# Sequence changes in a minibinder against a DUF1896 family protein

The target was a DUF1896 family protein from Muribaculaceae.

Target sequence: MKNTPDAYERYLSTYLSNNNYPEAEDLSFITARADQAYDVFCEARRGGVDVSTAEELALIALMQGYQGESFDDLVREILFDYCPEEGYDFFISDMEDRLEDYREQYSPDKYPPYSAEYEAFKTELLGVIDDYFTTYLPTE

Starting binder sequence: PDIEEFKDFLSSLIIDFAKTYPVAGKKLLNEIAPIVDEIKTNPSLSDDEVVRKLFLILKIYMKYEKQQ

In silico complex, binder last:
């Protein structure tokens, strides 16, 4: 990729949008993070690091906190028992009003995998998704 | 959910399943047949009643799909 602030902005913005992170709408955050990543790239290049390695270092700085499990990954893990993969986008779109508060609360840093916070969050999210699929079914 | 999209989605799944697993597919079709017949033949069903039946069909599909 081109190693410019604009390219880093586009990369981060696209990633955040594709994974439905609320920071996708925070242009000040995206710009600041991209400038920081560009500074990392430039410092590495001044230190004699090759372009490819300098780009890796810049991308690590750019993507800090976002390289863990995404919220959509977590939702898809839960959906495995409720619908086939072909239906994931259909049902996620239809239940988004029920998911949006959880989507905004979630980050991999706040809910590290296998922490008590993560397990409680995942259990509550499971309840929301289960209710969506069972609202119209007879009580057992 | 949009009823016609949901119907189209389920029809595609069931057709593909029955092509892939003819024996299990026949059992699936037999189990959902009364539900499908009511959707097709009862104009008095509300949208909510149709949606309920479509979710039931999905649940039955998942039962058979997971057994394979």
């Amino acid at each position: 990729m081109k190693n410019t602030p604009d390219a880093y902005e586009r990369y981060l913005s696209t990633y955040l949008s594709n994974n439905n992170y609320p920071e996708a709408e925070d242009l000040s955050f995206i710009t600041a993070r991209a400038d920081q990543a560009y500074d990392v790239f430039c410092e590495a290049r001044r230190g004699g690091v090759d372009v490819s390695t300098a780009e890796e270092l810049a991308l690590i700085a750019l993507m800090q906190g976002y390289q863990g499990e995404s919220f959509d990954d977590l939702v898809r893990e839960i959906l495995f028992d409720y619908c086939p993969e072909e239906g994931y986008d259909f049902f996620i779109s239809d239940m988004e009003d029920r998911l949006e508060d959880y989507r905004e609360q979630y980050s991999p840093d706040k809910y590290p995998p296998y922490s008590a916070e993560y397990e409680a969050f995942k259990t509550e999210l499971l309840g929301v998704i289960d209710d969506y699929f069972t609202t119209y079914l007879p009580t057992e | 959910p949009d009823i016609e999209e949901f119907k189209d989605f389920l029809s595609s799944l069931i057709i593909d399943f029955a092509k892939t697993y003819p024996v299990a597919g026949k059992k699936l079709l037999n189990e959902i047949a009364p539900i499908v017949d009511e959707i097709k033949t009862n104009p008095s069903l509300s949208d909510d009643e149709v949606v309920r039946k479509l979710f039931l069909i999905l649940k039955i599909y998942m039962k058979y799909e997971k057994q394979q």

All structures and binding changes described here were computational predictions rather than experimental observations.

## 1. P1->M

The first mutation, P1->M, replaced the binder's N-terminal loop proline, which rested against target F90 and D94. It was predicted to stabilize the complex, and the variant became the incumbent, the design on which further mutations were made. Methionine touched the same two residues, so its longer, flexible side chain may simply have fitted them better.

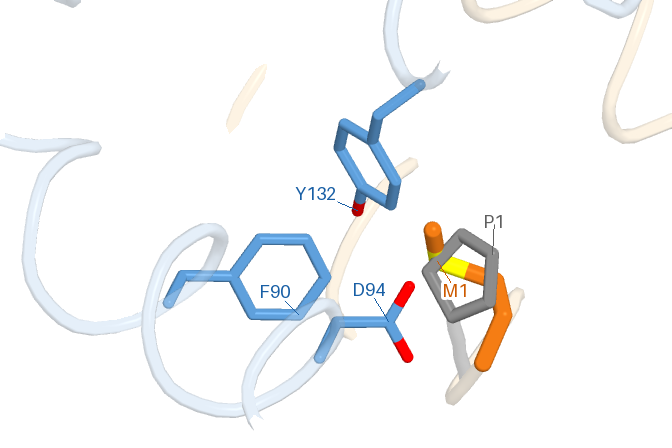
Binder mutation P1->M near target F90, D94 and Y132, with the old side chain in gray, the new in orange and target residues in blue. Each close-up shows one of several predicted models, with close polar atoms joined by dashes; the text follows the consensus of the predictions, so the two can differ.

## 2. R52->F and F55->V

This variant combined R52->F and F55->V in binder helix 3. R52 lay against target Y136 and hydrogen-bonded to its backbone, while F55 sat among target F91, Y132, F133 and Y136. The pair was expected to reduce affinity sharply and was discarded. No reliable binding arrangement emerged. Valine was plausibly too small for the aromatic cluster, but the loss of arginine could also have been responsible.

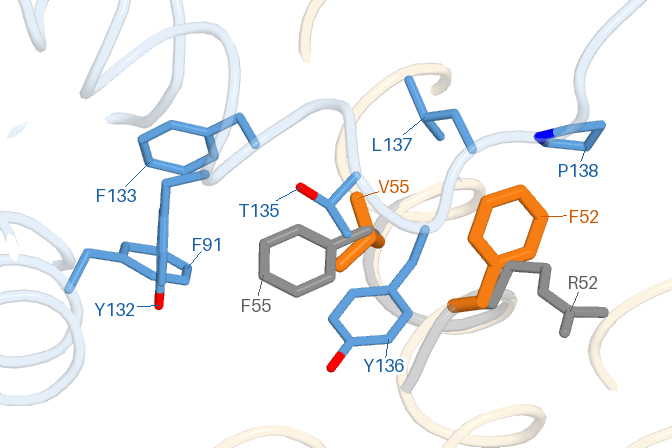
Binder mutations F55->V and R52->F, superimposed on the incumbent's pose, near target F91, Y132, F133 and Y136.

## 3. K59->D

K59->D reversed the charge of a binder helix 3 residue that touched target L137. Strong destabilization of the complex was predicted, so lysine stayed. Aspartate still reached L137, but binder F9, L56 and L58 lost contact with target P84, L137 and F133, respectively. The acidic target may have repelled the new carboxylate, especially as K59 had formed a salt bridge with target E140 in the starting design.

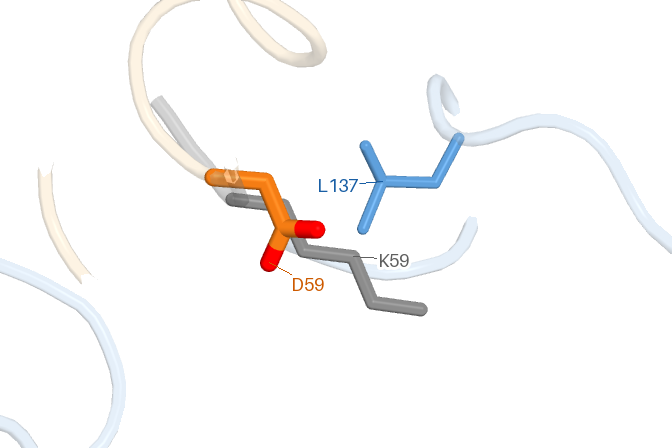
Binder mutation K59->D beside target L137.

## 4. L13->V and K66->R

L13->V shortened a binder helix 1 residue touching target P84, and K66->R replaced a helix 3 lysine hydrogen-bonded to the backbone of target F80. Together they were expected to enhance affinity, and both joined M1 in the incumbent.

V13 contacted target P84 and E86, and binder F9 now reached target F90. R66 lay against target D81, forming a salt bridge with it and a hydrogen bond to its backbone. Arginine's guanidinium group suits such combined interactions, although the gain could equally have come from repacking along helix 1.

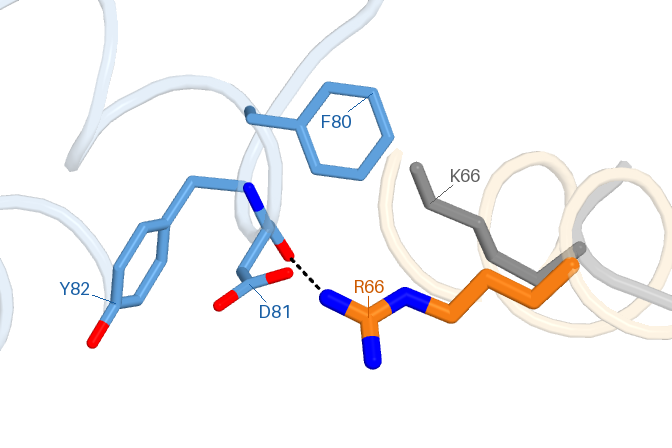
Binder mutation K66->R with target F80, D81 and Y82.

## 5. E38->D and V51->I

In the binder, E38->D altered a helix 2 residue without a lasting target contact, while V51->I enlarged a helix 3 residue touching target Y136. Predicted affinity was essentially unchanged, and neither was kept. D38 remained unengaged and I51 still met Y136, suggesting that the extra carbon added little.

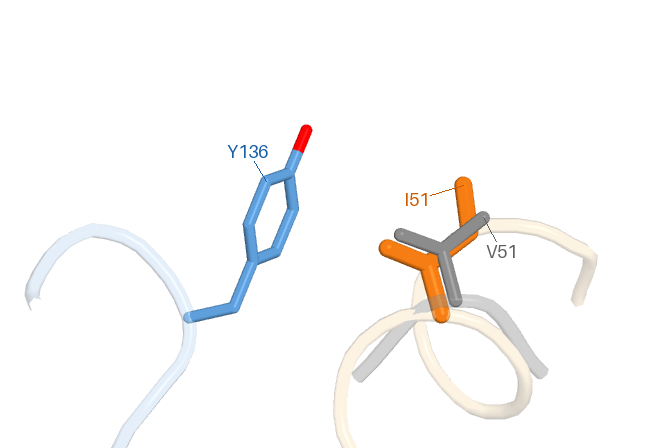
Binder mutation V51->I beside target Y136.

## 6. L58->M

Binder L58, in helix 3, contacted target C83, F91 and F133. L58->M was predicted neither to stabilize nor to destabilize the complex, so leucine remained. Methionine kept those partners and added target P84. Binder R52 gained a hydrogen bond to the backbone of target T135, binder F55 reached target L137, and binder M62 exchanged target Y82 for P84. The two similarly sized hydrophobic residues apparently filled the site equally well, despite the additional contacts.

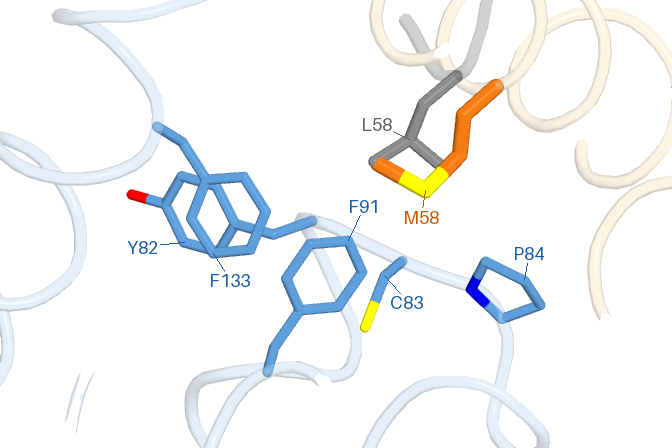
Binder mutation L58->M among target Y82, C83, P84, F91 and F133.

## 7. E5->P

E5->P replaced a glutamate in binder helix 1 that leaned on target F90. The variant was expected to bind about as tightly as the incumbent and was not adopted. Proline maintained the F90 contact, and binder R52 again hydrogen-bonded to the backbone of target T135. Proline was probably tolerated because a helix's first turn does not need its missing amide hydrogen.

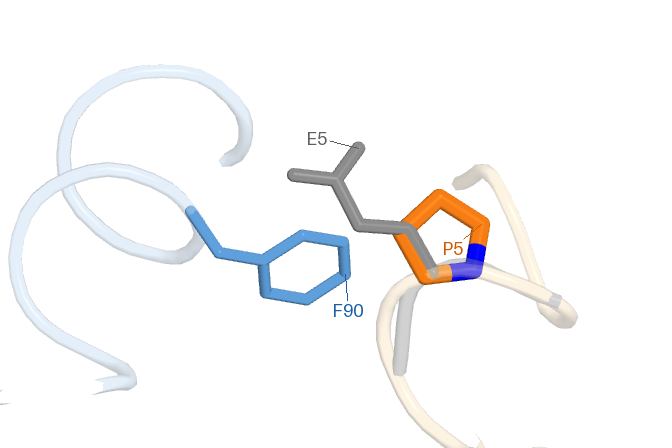
Binder mutation E5->P beside target F90.

## 8. M1->L and L56->V

M1->L changed the binder's terminal residue, which lay on target F90 and D94, and L56->V shortened a helix 3 residue that only grazed target L137. The predicted stability of the complex held steady, and the incumbent stood. L1 retained both partners, V56 met target P138, and the hydrogen bond from binder R52 to target T135 reappeared. Leucine seemed an adequate hydrophobic substitute for methionine, though it was not tested alone.

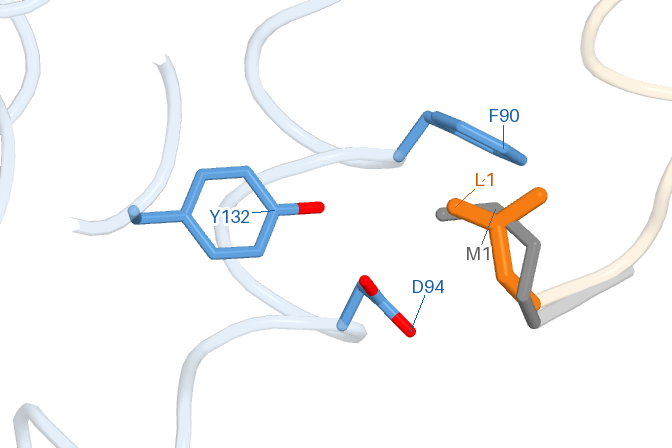
Binder mutation M1->L near target F90, D94 and Y132.

## 9. K40->E

K40->E reversed a charge in binder helix 2, at a position with no persistent partner on the target. No appreciable effect on affinity was expected, and the mutation was dropped. Glutamate found no partner either, presumably lying too far from the target for its charge to matter.

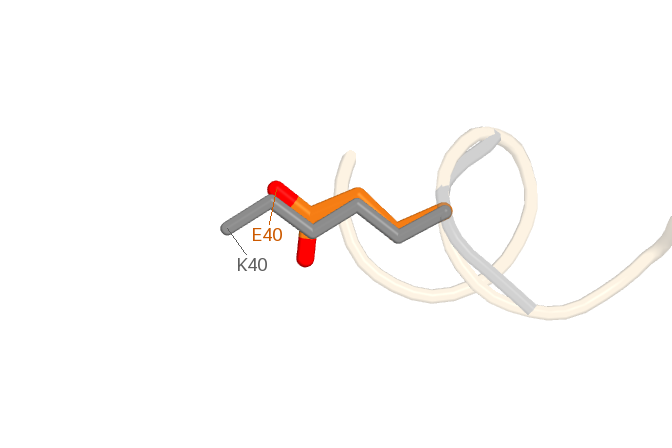
Binder mutation K40->E, with no target residue close enough to show.

## 10. R52->W

In binder helix 3, R52->W put a bulky indole in place of the arginine resting on target Y136. This was predicted to destabilize the complex severely, and arginine was retained. The variant could not be placed reliably on the target, leaving its contacts unknown. The site may favor a flexible, positively charged side chain over an aromatic one, which would also fit variant 2 and caution against blaming that result on F55->V alone.

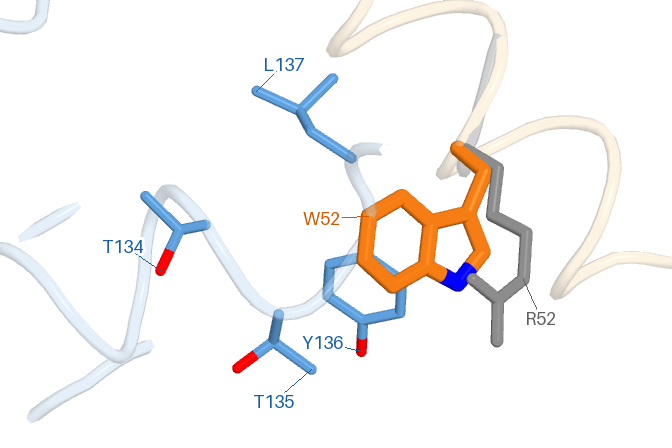
Binder mutation R52->W, superimposed on the incumbent's pose, near target T134, T135, Y136 and L137.

## 11. K19->N

K19->N removed a charge from binder helix 1, where the lysine had made no consistent target contact. Expected affinity stayed level with the incumbent's, and the change was not kept. Asparagine likewise stayed out of the interface, which probably explained the tolerance.

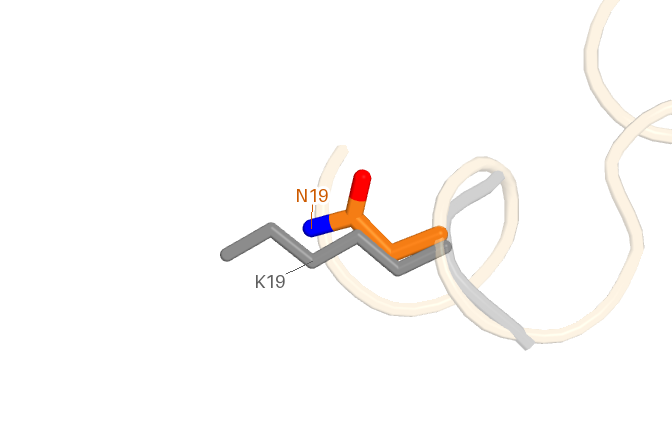
Binder mutation K19->N, with no target residue near enough to draw.

## 12. D2->Q and M62->T

D2->Q neutralized a binder loop residue that brushed target F90, while M62->T replaced a helix 3 residue nestled against target Y82 and C83. A large reduction in affinity was predicted, and both were rejected.

Q2 still brushed F90, but T62 lost C83 and scarcely reached Y82. Binder F9 also parted from target F90, while binder F55 gained target L137. Short, branched threonine probably lacked methionine's reach, although neither mutation was examined separately.

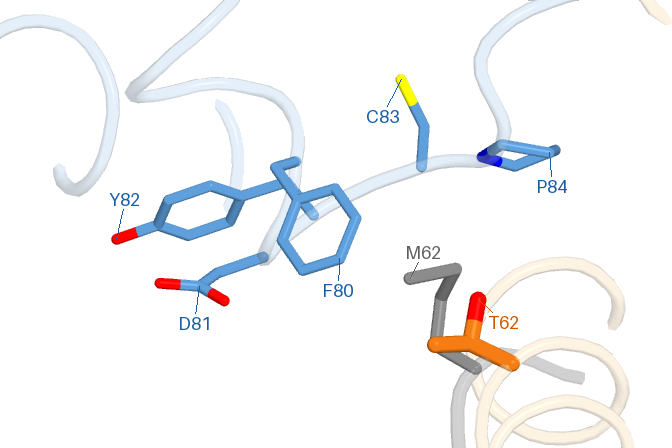
Binder mutation M62->T near target F80, D81, Y82, C83 and P84.

## 13. L56->Y and R66->H

L56->Y and R66->H both fell in binder helix 3. L56 had skimmed target L137, whereas R66 held target D81 through packing, a salt bridge and a backbone hydrogen bond. The complex was predicted to be about as stable as before, so the incumbent remained. Y56 made similarly faint contact, and H66 lay against D81 without either polar interaction. Unless tyrosine compensated, the salt bridge appeared dispensable.

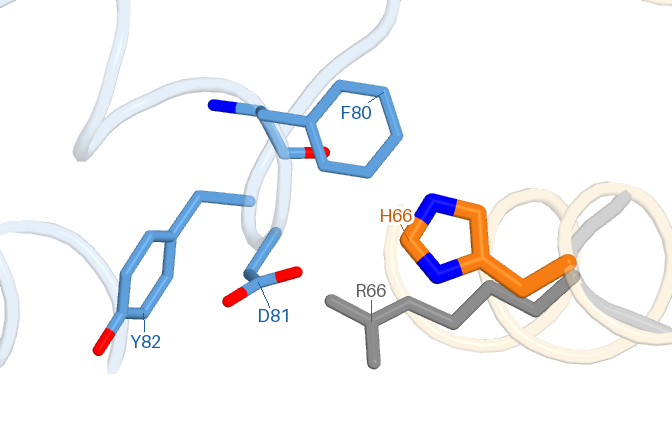
Binder mutation R66->H with target F80, D81 and Y82.

## 14. F9->H and L58->I

F9->H replaced a binder helix 1 ring that contacted target P84, G87, F90 and F91. It was paired with L58->I, at the helix 3 position touching target C83, F91 and F133. The combination was expected to reduce affinity greatly and was set aside.

The binder shifted on the target. H9 only grazed target E86, and I58 traded target F133 for P84. Binder M1, E5 and V13 lost target D94, F90 and P84, respectively, while binder V51 gained target F90 and binder R52 gained target P138. A polar imidazole likely suited this hydrophobic patch poorly, though isoleucine's different branching may have contributed.

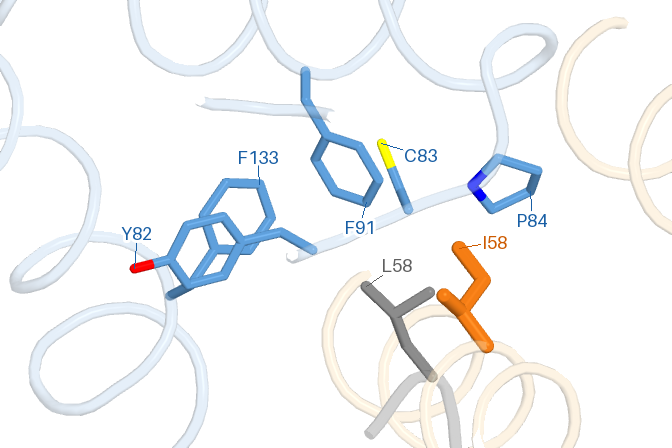
Binder mutation L58->I among target Y82, C83, P84, F91 and F133.

## 15. E38->D

E38->D was next made alone, shortening the binder helix 2 glutamate that had no regular target partner. It left predicted affinity much the same and was not carried forward. As in variant 5, aspartate preserved the charge without engaging the target, probably leaving the interface undisturbed.

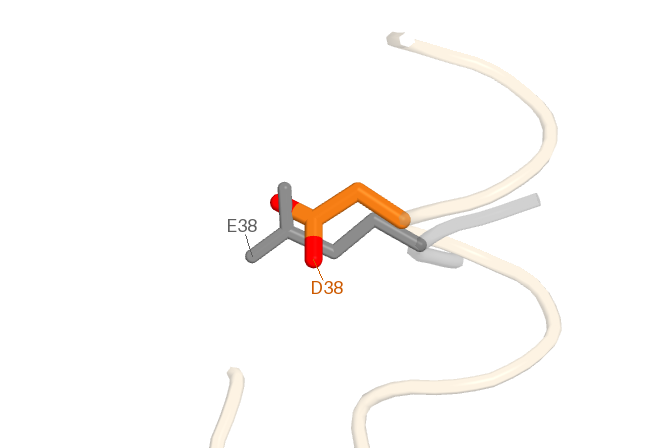
Binder mutation E38->D, with no target residue close enough to appear.

## 16. L56->F

L56->F introduced a ring into binder helix 3 where leucine had lightly touched target L137. It was expected neither to enhance nor to reduce affinity, and leucine was kept. Phenylalanine made fuller contact with L137. Together with the valine and tyrosine variants, this suggested a permissive position at the interface's edge.

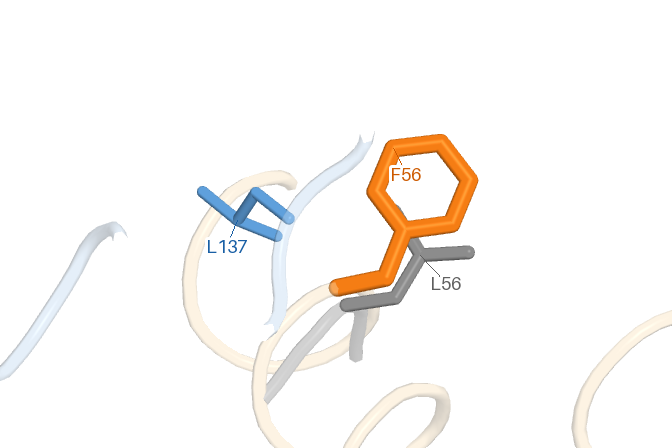
Binder mutation L56->F beside target L137.

## The resulting design and the target's preferences

The best design was variant 4, carrying P1->M, L13->V and K66->R. It was expected to enhance affinity over the starting design, and its interface was modelled with confidence.

Final binder sequence: MDIEEFKDFLSSVIIDFAKTYPVAGKKLLNEIAPIVDEIKTNPSLSDDEVVRKLFLILKIYMKYERQQ

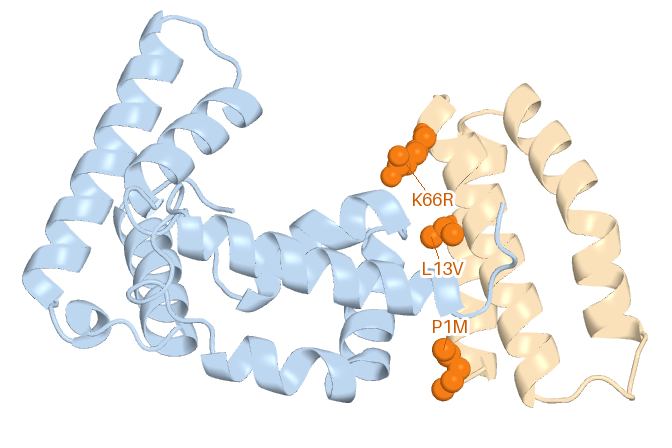
The final complex, with the target in pale blue, the binder in pale orange and the side chains from P1->M, L13->V and K66->R as orange spheres.

The predictions favored a largely hydrophobic binder face built from helices 1 and 3. Aromatic F6 and F9 covered target F90 and F91, while aromatic F55 met target F91, Y132, F133 and Y136. Leucine or methionine suited binder position 58, and the long M62 reached target Y82 and C83. Binder V13 and Y61 adjoined target P84.

Around this core, the predictions preferred methionine to proline at binder position 1, with leucine apparently comparable, and favored keeping the long, basic R52 and K59. Valine at 13 and arginine at 66 helped as a pair, though histidine also seemed acceptable at 66. The substitutions tried at binder positions 5, 19, 38, 40, 51 and 56 made little difference.

The clearest changes to avoid were tryptophan at 52 and aspartate at 59, each predicted to be strongly destabilizing alone. Smaller or more polar residues at 9, 55 and 62 also appeared unfavorable, although that evidence came only from paired mutations.